Engineer: Which surface does this nanobody cover on its target, a copper-binding protein from Rhodobacterales?

Target: MTISTRRQFLQLATGLLAAPALIRSAHAAGHVRLPVTIQNFAFAPADVELGAGDFVVFTNADGAPHTATANDGFFDSGRLNQGDSFEVRMTDAGEFTYFCQFHPNMTGVIRVT

Starting binder: QVQLQESGGGLVAAGGSLRLSCAASGNTSNIFVMGWYRQAPGKERELVASILSSGRTMYADSVKGRFTISRDNAKNTVYLAMASLKPEDTAVYYCAARAVYTDSSTGRKYQTGNYWGQGTQVTVSS

Analyst: It covers a loop bearing Asp72, Phe74, Phe75 and Asp76, and the strand from Ser85 to Val88. Both chains are numbered sequentially, without antibody numbering. Every structure and binding effect here is computed, not measured.

Engineer: The binder's Met58, in CDR2, rests against target Asn71 and Asp72. Is Met58Phe predicted to hold on as well?

Analyst: Yes, and far better, so it becomes the current lead. Phe58 lies against Asp72, and binder Ser50 gains a hydrogen bond to that residue's backbone. The rigid ring may seat the loop better.

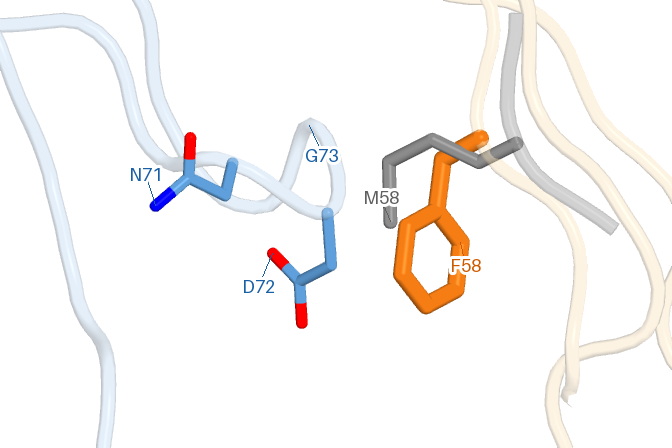
Met58Phe by target Asn71, Asp72 and Gly73, with the old side chain gray, the new orange and the target blue. These views use one predicted model apiece and draw its polar contacts as dashes; the text goes by what most predictions agree on, which may be fewer bonds.

Engineer: With that ring on Asp72, is Phe58Gln a weaker or stronger partner?

Analyst: Much weaker, the prediction says. Gln58 only grazes Asp72, the binder shifts and Ser50's bond disappears. A flexible amide probably cannot replace the ring's broad face.

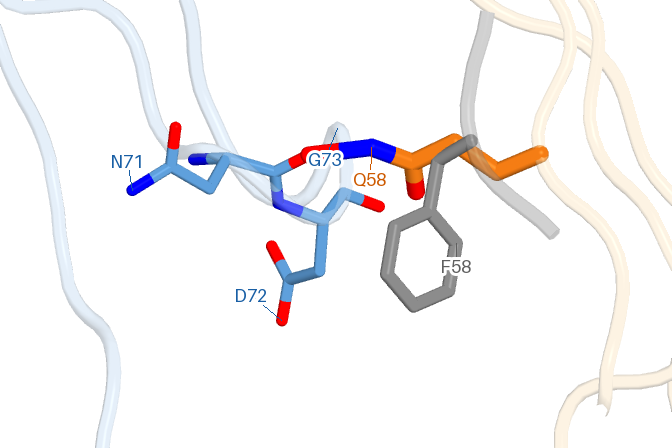
Phe58Gln by target Asn71, Asp72 and Gly73.

Engineer: Leu52 brushes target Thr69 and Gly73, Ser54 hydrogen-bonds to Gln101, and CDR3's Val100 contacts Phe86. Does Leu52Ile/Ser54Glu/Val100Ile render the current lead less effective?

Analyst: Yes, far less effective in the model. Ile52 remains peripheral, Glu54 sits near the like-charged Asp76, and Ile100 meets Ser77 and Phe86. No single edit can be blamed.

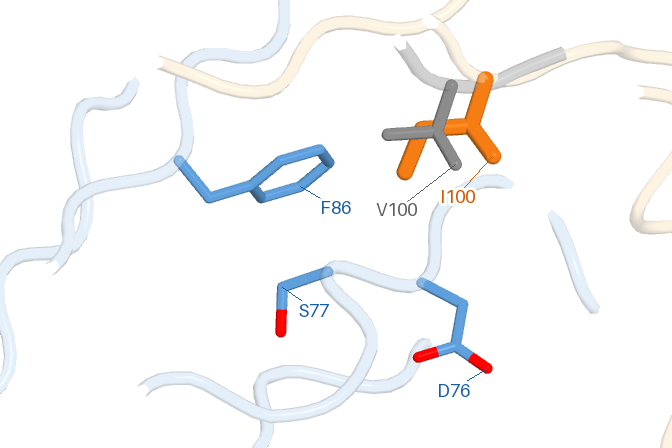
Val100Ile by target Asp76, Ser77 and Phe86.

Engineer: Arg98, in CDR3, leans on target Phe74. What does Arg98Asn do to predicted affinity?

Analyst: Reduces it sharply. Asn98 skims the loop, the binder moves, and its Phe32 leaves Phe75 and Asp76. Asparagine is probably too short to stand in.

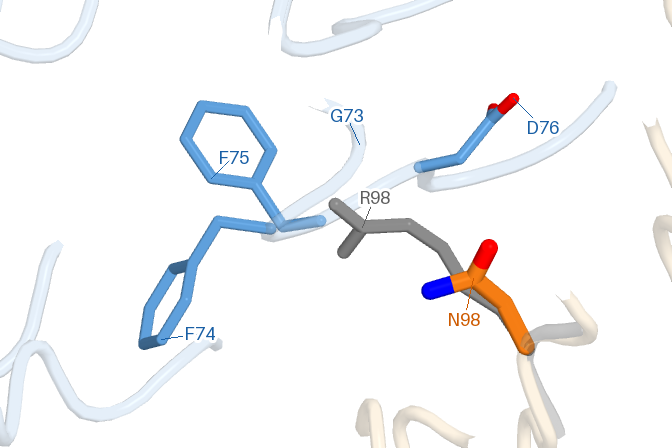
Arg98Asn by target Gly73 to Asp76, with the old binder laid onto the new pose.

Engineer: Again Ser54 bonds to target Gln101 and Val100 contacts Phe86. Is binding preserved, improved or reduced following Ser54Glu/Val100Ile?

Analyst: Greatly reduced, by computation, so the earlier loss does not require Leu52Ile. Glu54 again neighbors Asp76 and Ile100 keeps Phe86, while binder Arg56 leaves Phe99. The two edits remain entangled.

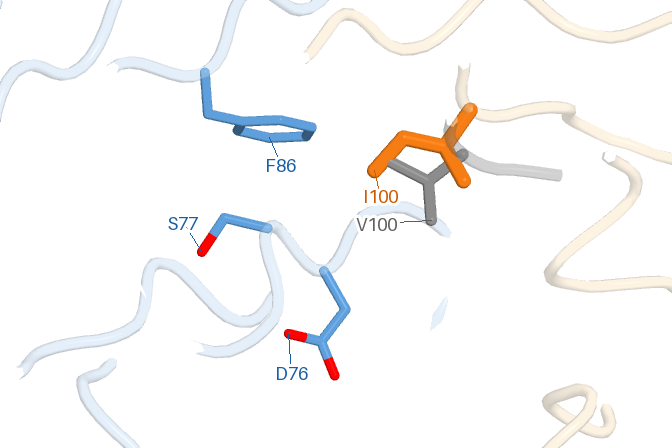
Val100Ile by target Asp76, Ser77 and Phe86.

Engineer: In CDR1, Phe32 covers target Phe75 and Asp76 while Val33 grazes Gly73; CDR3's Tyr110 brushes Phe86 and Glu87. With Phe32His/Val33Ile/Tyr110Ile, does the binder become less sticky?

Analyst: No, it is predicted to be stickier, and becomes the current lead. His32 hydrogen-bonds to Asp76, Ile33 reaches Phe75 and Ile110 stays marginal. Pairing a donor with the acid and a hydrocarbon with the ring plausibly helps, though credit is shared.

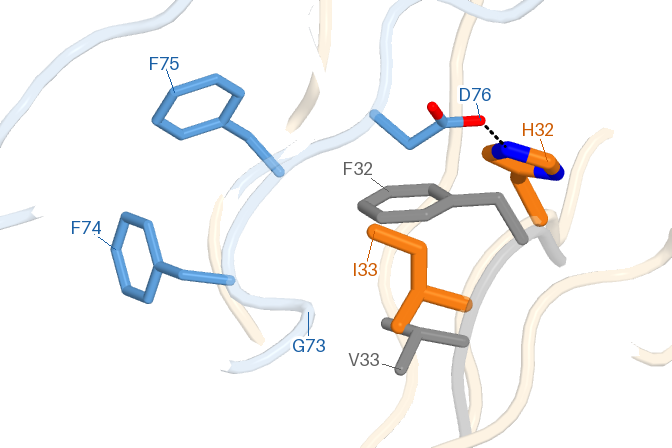
Phe32His and Val33Ile by target Gly73 to Asp76.

Engineer: CDR2's Arg56 now lies against target Phe99 and hydrogen-bonds to Gln101. Does Arg56Met hold on as well?

Analyst: No, less well in the model. Met56 moves to Phe102 and the binder shifts, pulling His32 off Asp76. Arginine's reach and polar tip may steady the placement.

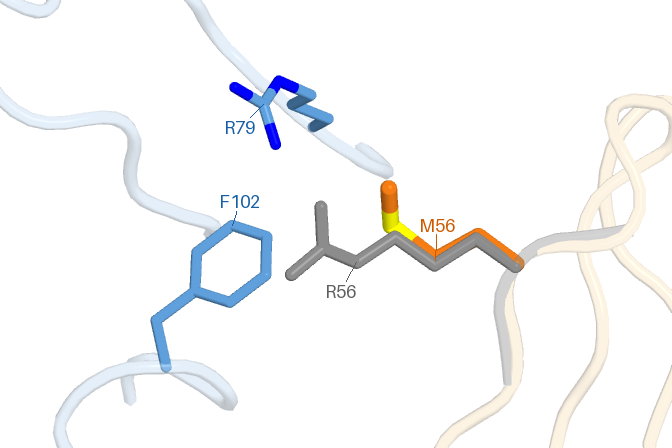
Arg56Met by target Arg79 and Phe102, with the old binder laid onto the new pose.

Engineer: CDR3's Lys109 contacts target Phe86 and bonds to the backbone at Ser77, Arg79, Ser85 and Glu87. Is Lys109Arg weaker or stronger?

Analyst: Weaker, the prediction suggests. Arg109 keeps Ser77, Phe86 and Glu87 but loses the Arg79 and Ser85 bonds. Its broader tip may fit this backbone niche poorly.

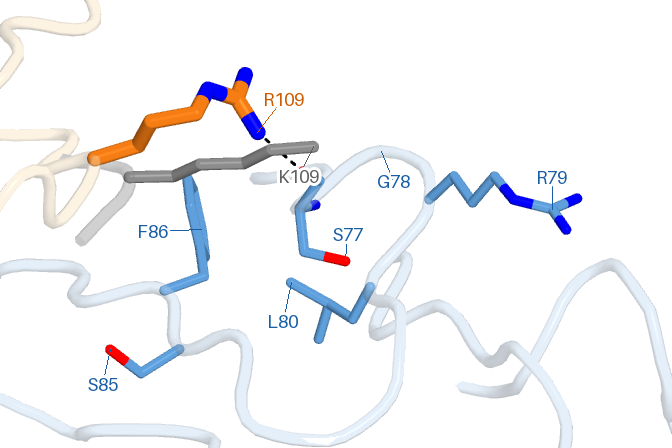
Lys109Arg by target Ser77 to Leu80, Ser85 and Phe86.

Engineer: Leu52 touches target Asp76, Arg56 holds Phe99 and Gln101, and Phe58 spans Asn71 to Gly73 and Phe99. Does Leu52Gln/Arg56Tyr/Phe58Tyr render the binder less effective?

Analyst: No, about equally effective as modelled; the current lead stays. In a shifted pose, Gln52 bonds to Arg79's backbone, Tyr56 meets Phe102, and Tyr58 covers Phe99 and Gln101. These may offset lost CDR1 contacts.

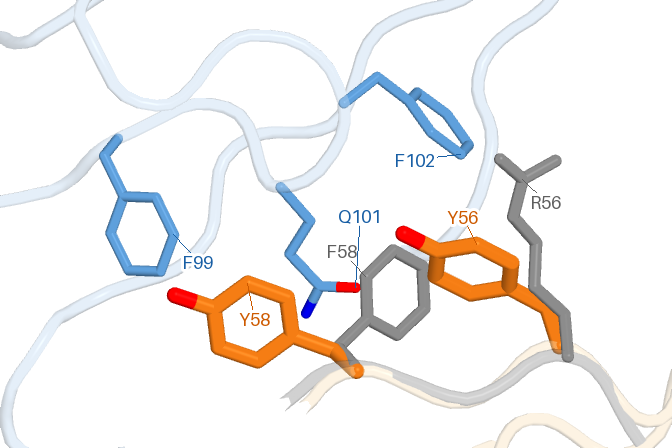
Phe58Tyr and Arg56Tyr by target Phe99, Gln101 and Phe102, with the old binder laid onto the new pose.

Engineer: In the current lead, Arg98 both contacts target Phe74 and bonds to its backbone. What does Arg98Trp do to affinity?

Analyst: Computed affinity falls steeply. Trp98 still touches Phe74 but lacks the bond, suggesting that bulk cannot replace a long, well-placed donor.

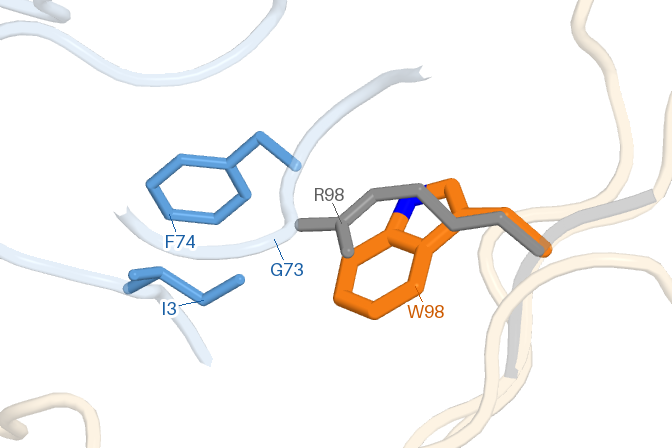
Arg98Trp by target Ile3, Gly73 and Phe74.

Engineer: Leu52 sits against target Asp76. How does binding fare following Leu52Phe?

Analyst: It is predicted to be reduced. Phe52 adds Thr69 and Gly73, but binder His32 loses its bond to Asp76's side chain and Arg56 its bond to Gln101. The ring may crowd its neighbors.

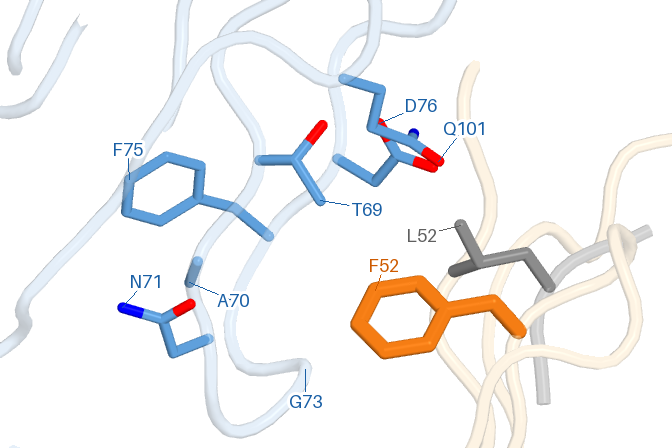
Leu52Phe by target Thr69, Gly73, Asp76 and Gln101.

Engineer: His32 bonds to target Asp76, Leu52 touches it, and Phe58 spans Asn71 to Gly73 and Phe99. Is His32Arg/Leu52Thr/Phe58Tyr less sticky?

Analyst: Yes, less sticky by computation. Arg32 touches Asp76 without bonding, Thr52 hardly reaches it, and Tyr58 keeps only Asp72. Any of these losses could contribute.

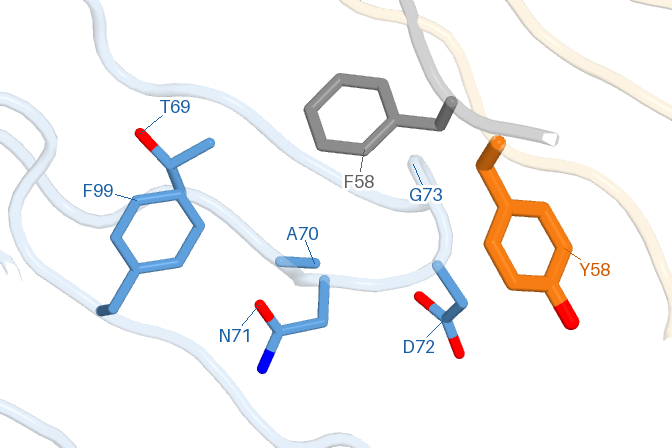
Phe58Tyr by target Thr69 to Gly73 and Phe99.

Engineer: Phe58 covers that same patch, and Arg98 grips target Phe74. Does Phe58Asn/Arg98Lys hold on as well?

Analyst: No, far less well in the model. Asn58 makes only glancing contacts, and Lys98 touches Phe74 without the backbone bond. Both changes echo earlier losses, but their shares are unknown.

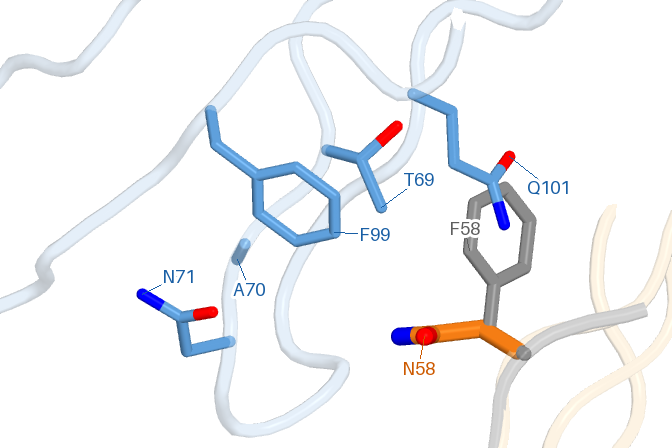
Phe58Asn by target Asn71, Phe99 and Gln101, with the old binder laid onto the new pose.

Engineer: Arg56 holds target Phe99 and Gln101. CDR3's Arg108, though near target Arg33, bonds to Ser85 and forms a salt bridge with Glu87. Is Arg56Gln/Arg108Ser weaker or stronger?

Analyst: Much weaker, as predicted, and docked differently. Gln56 grazes Arg79 and Phe102, while Ser108 keeps only the Ser85 bond. Two anchors probably go at once.

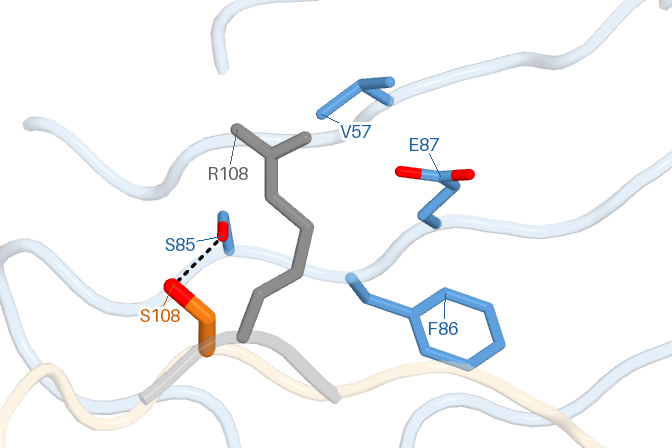
Arg108Ser by target Val57 and Ser85 to Glu87.

Engineer: Lys109 makes those backbone bonds around target Phe86. Does Lys109Ile render the binder less effective?

Analyst: No, about equally effective in the model; the current lead stays. The binder docks differently, with Ile109 against Glu95 and Thr97, so this says little about isoleucine in the original niche.

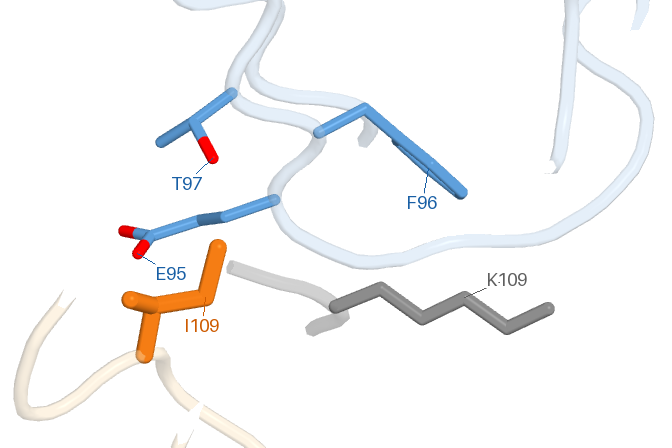
Lys109Ile by target Glu95, Phe96 and Thr97, with the old binder laid onto the new pose.

Engineer: In CDR2, Ser50 bonds to target Asp72's backbone, while Ser54 now has no steady contact. What does Ser50Ala/Ser54Glu do to predicted affinity?

Analyst: Raises it, making this mutant the current lead. Ala50 brushes Gly73, and the binder's framework Tyr37 takes over the Asp72 bond. Glu54 still neighbors Asp76, so the contacts do not fully explain the gain. Its tolerance here casts suspicion on Val100Ile earlier, though the background differs.

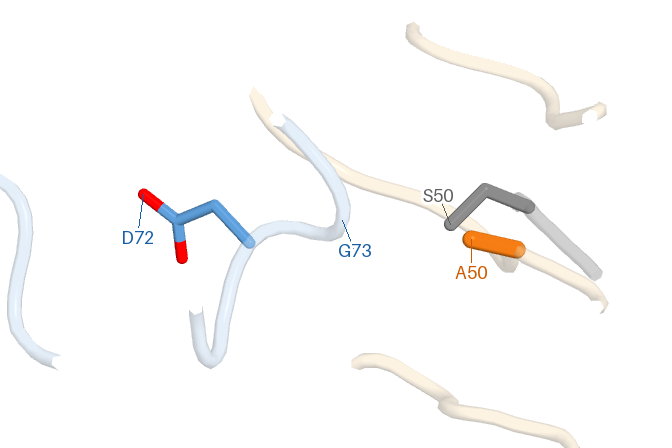
Ser50Ala by target Asp72 and Gly73.

Engineer: Glu54 is near target Asp76, Arg108 holds Ser85 and Glu87, and Ile110 skims Phe86 and Glu87. How does binding fare following Glu54Ser/Arg108Trp/Ile110Asn?

Analyst: Greatly reduced, by computation. Ser54 finds no steady partner, Asn110 stays marginal, and Trp108 lies on Val57 and Ser85. The missing salt bridge is a plausible cause, but is not isolated.

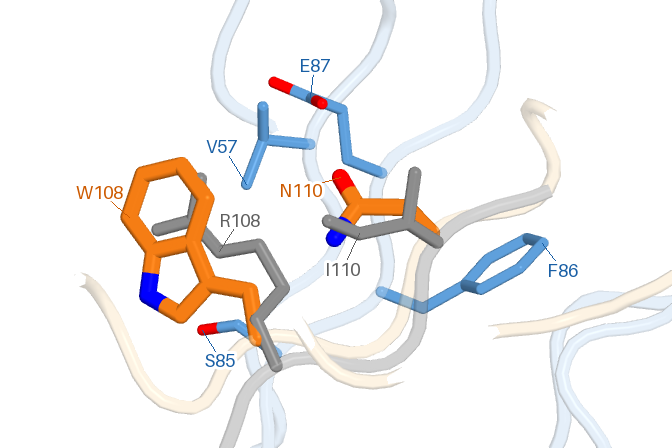
Arg108Trp and Ile110Asn by target Val57 and Ser85 to Glu87.

Engineer: Ile33 contacts target Gly73, Phe75 and Asp76, Val100 touches Phe86, and Arg108 holds Ser85 and Glu87. Is Ile33Phe/Val100Ala/Arg108Lys less sticky?

Analyst: Yes, predicted to be far less sticky. The binder shifts: Phe33 keeps only Asp76, Ala100 loses contact, and Lys108 touches Ser85 without bridging to Glu87. The damage may be spread across all three.

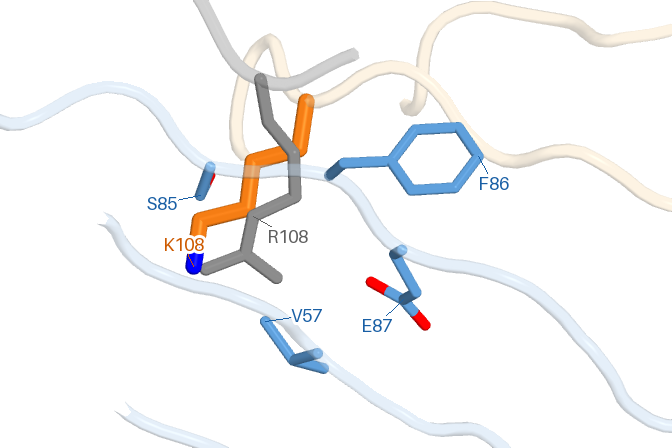
Arg108Lys by target Val57 and Ser85 to Glu87.

Engineer: Arg56 still holds target Phe99 and Gln101. Does Arg56Tyr alone hold on as well?

Analyst: No, less well in the model. Tyr56 bonds to Gln101's backbone and meets Phe102, but the binder shifts, parting His32 from Asp76 and Ile33 from Phe75. As with methionine, the new placement seems to cost CDR1 its grip.

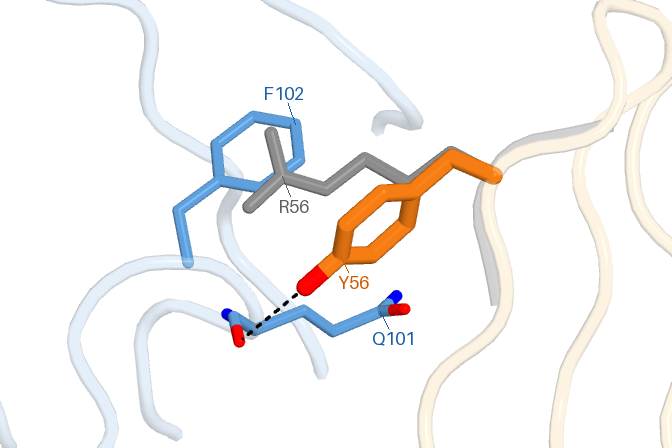
Arg56Tyr by target Gln101 and Phe102, with the old binder laid onto the new pose.

Engineer: Which design comes out best overall?

Analyst: The one carrying Phe32His/Val33Ile/Ser50Ala/Ser54Glu/Met58Phe/Tyr110Ile, predicted to bind far better than the start, with a confidently modelled interface.

Final binder: QVQLQESGGGLVAAGGSLRLSCAASGNTSNIHIMGWYRQAPGKERELVAAILSEGRTFYADSVKGRFTISRDNAKNTVYLAMASLKPEDTAVYYCAARAVYTDSSTGRKIQTGNYWGQGTQVTVSS

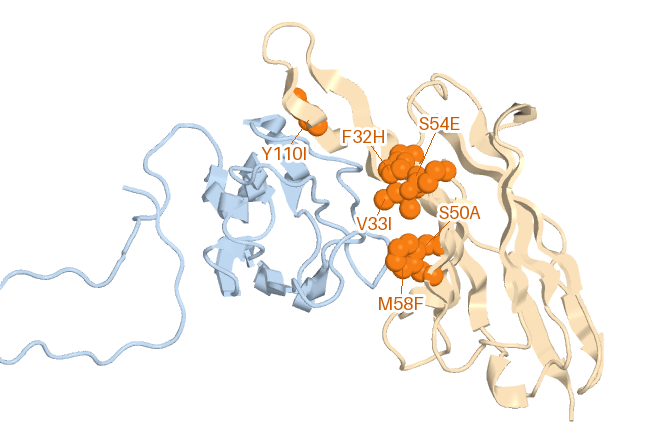
The final complex, target pale blue and binder pale orange, with side chains that differ from the start as orange spheres.

Engineer: What does this target want from a binder?

Analyst: The predictions favor phenylalanine at binder position 58, beside target Thr69 and Phe99, and arginine at 98 for Phe74 and at 56 for Phe99 and Gln101. Lys109 suits the backbone niche in this pose. With less certainty, since they change only in groups, they favor Arg108 for Glu87, Val100 for Phe86, His32 for Asp76, Ile33 for Phe75, and Ala50 paired with Glu54.

They disfavor amides at 58, replacing Arg98, phenylalanine at 52 and arginine at 109. Extra bulk or a conserved charge is no safe substitute when it costs hydrogen bonds to this target's loop and strand.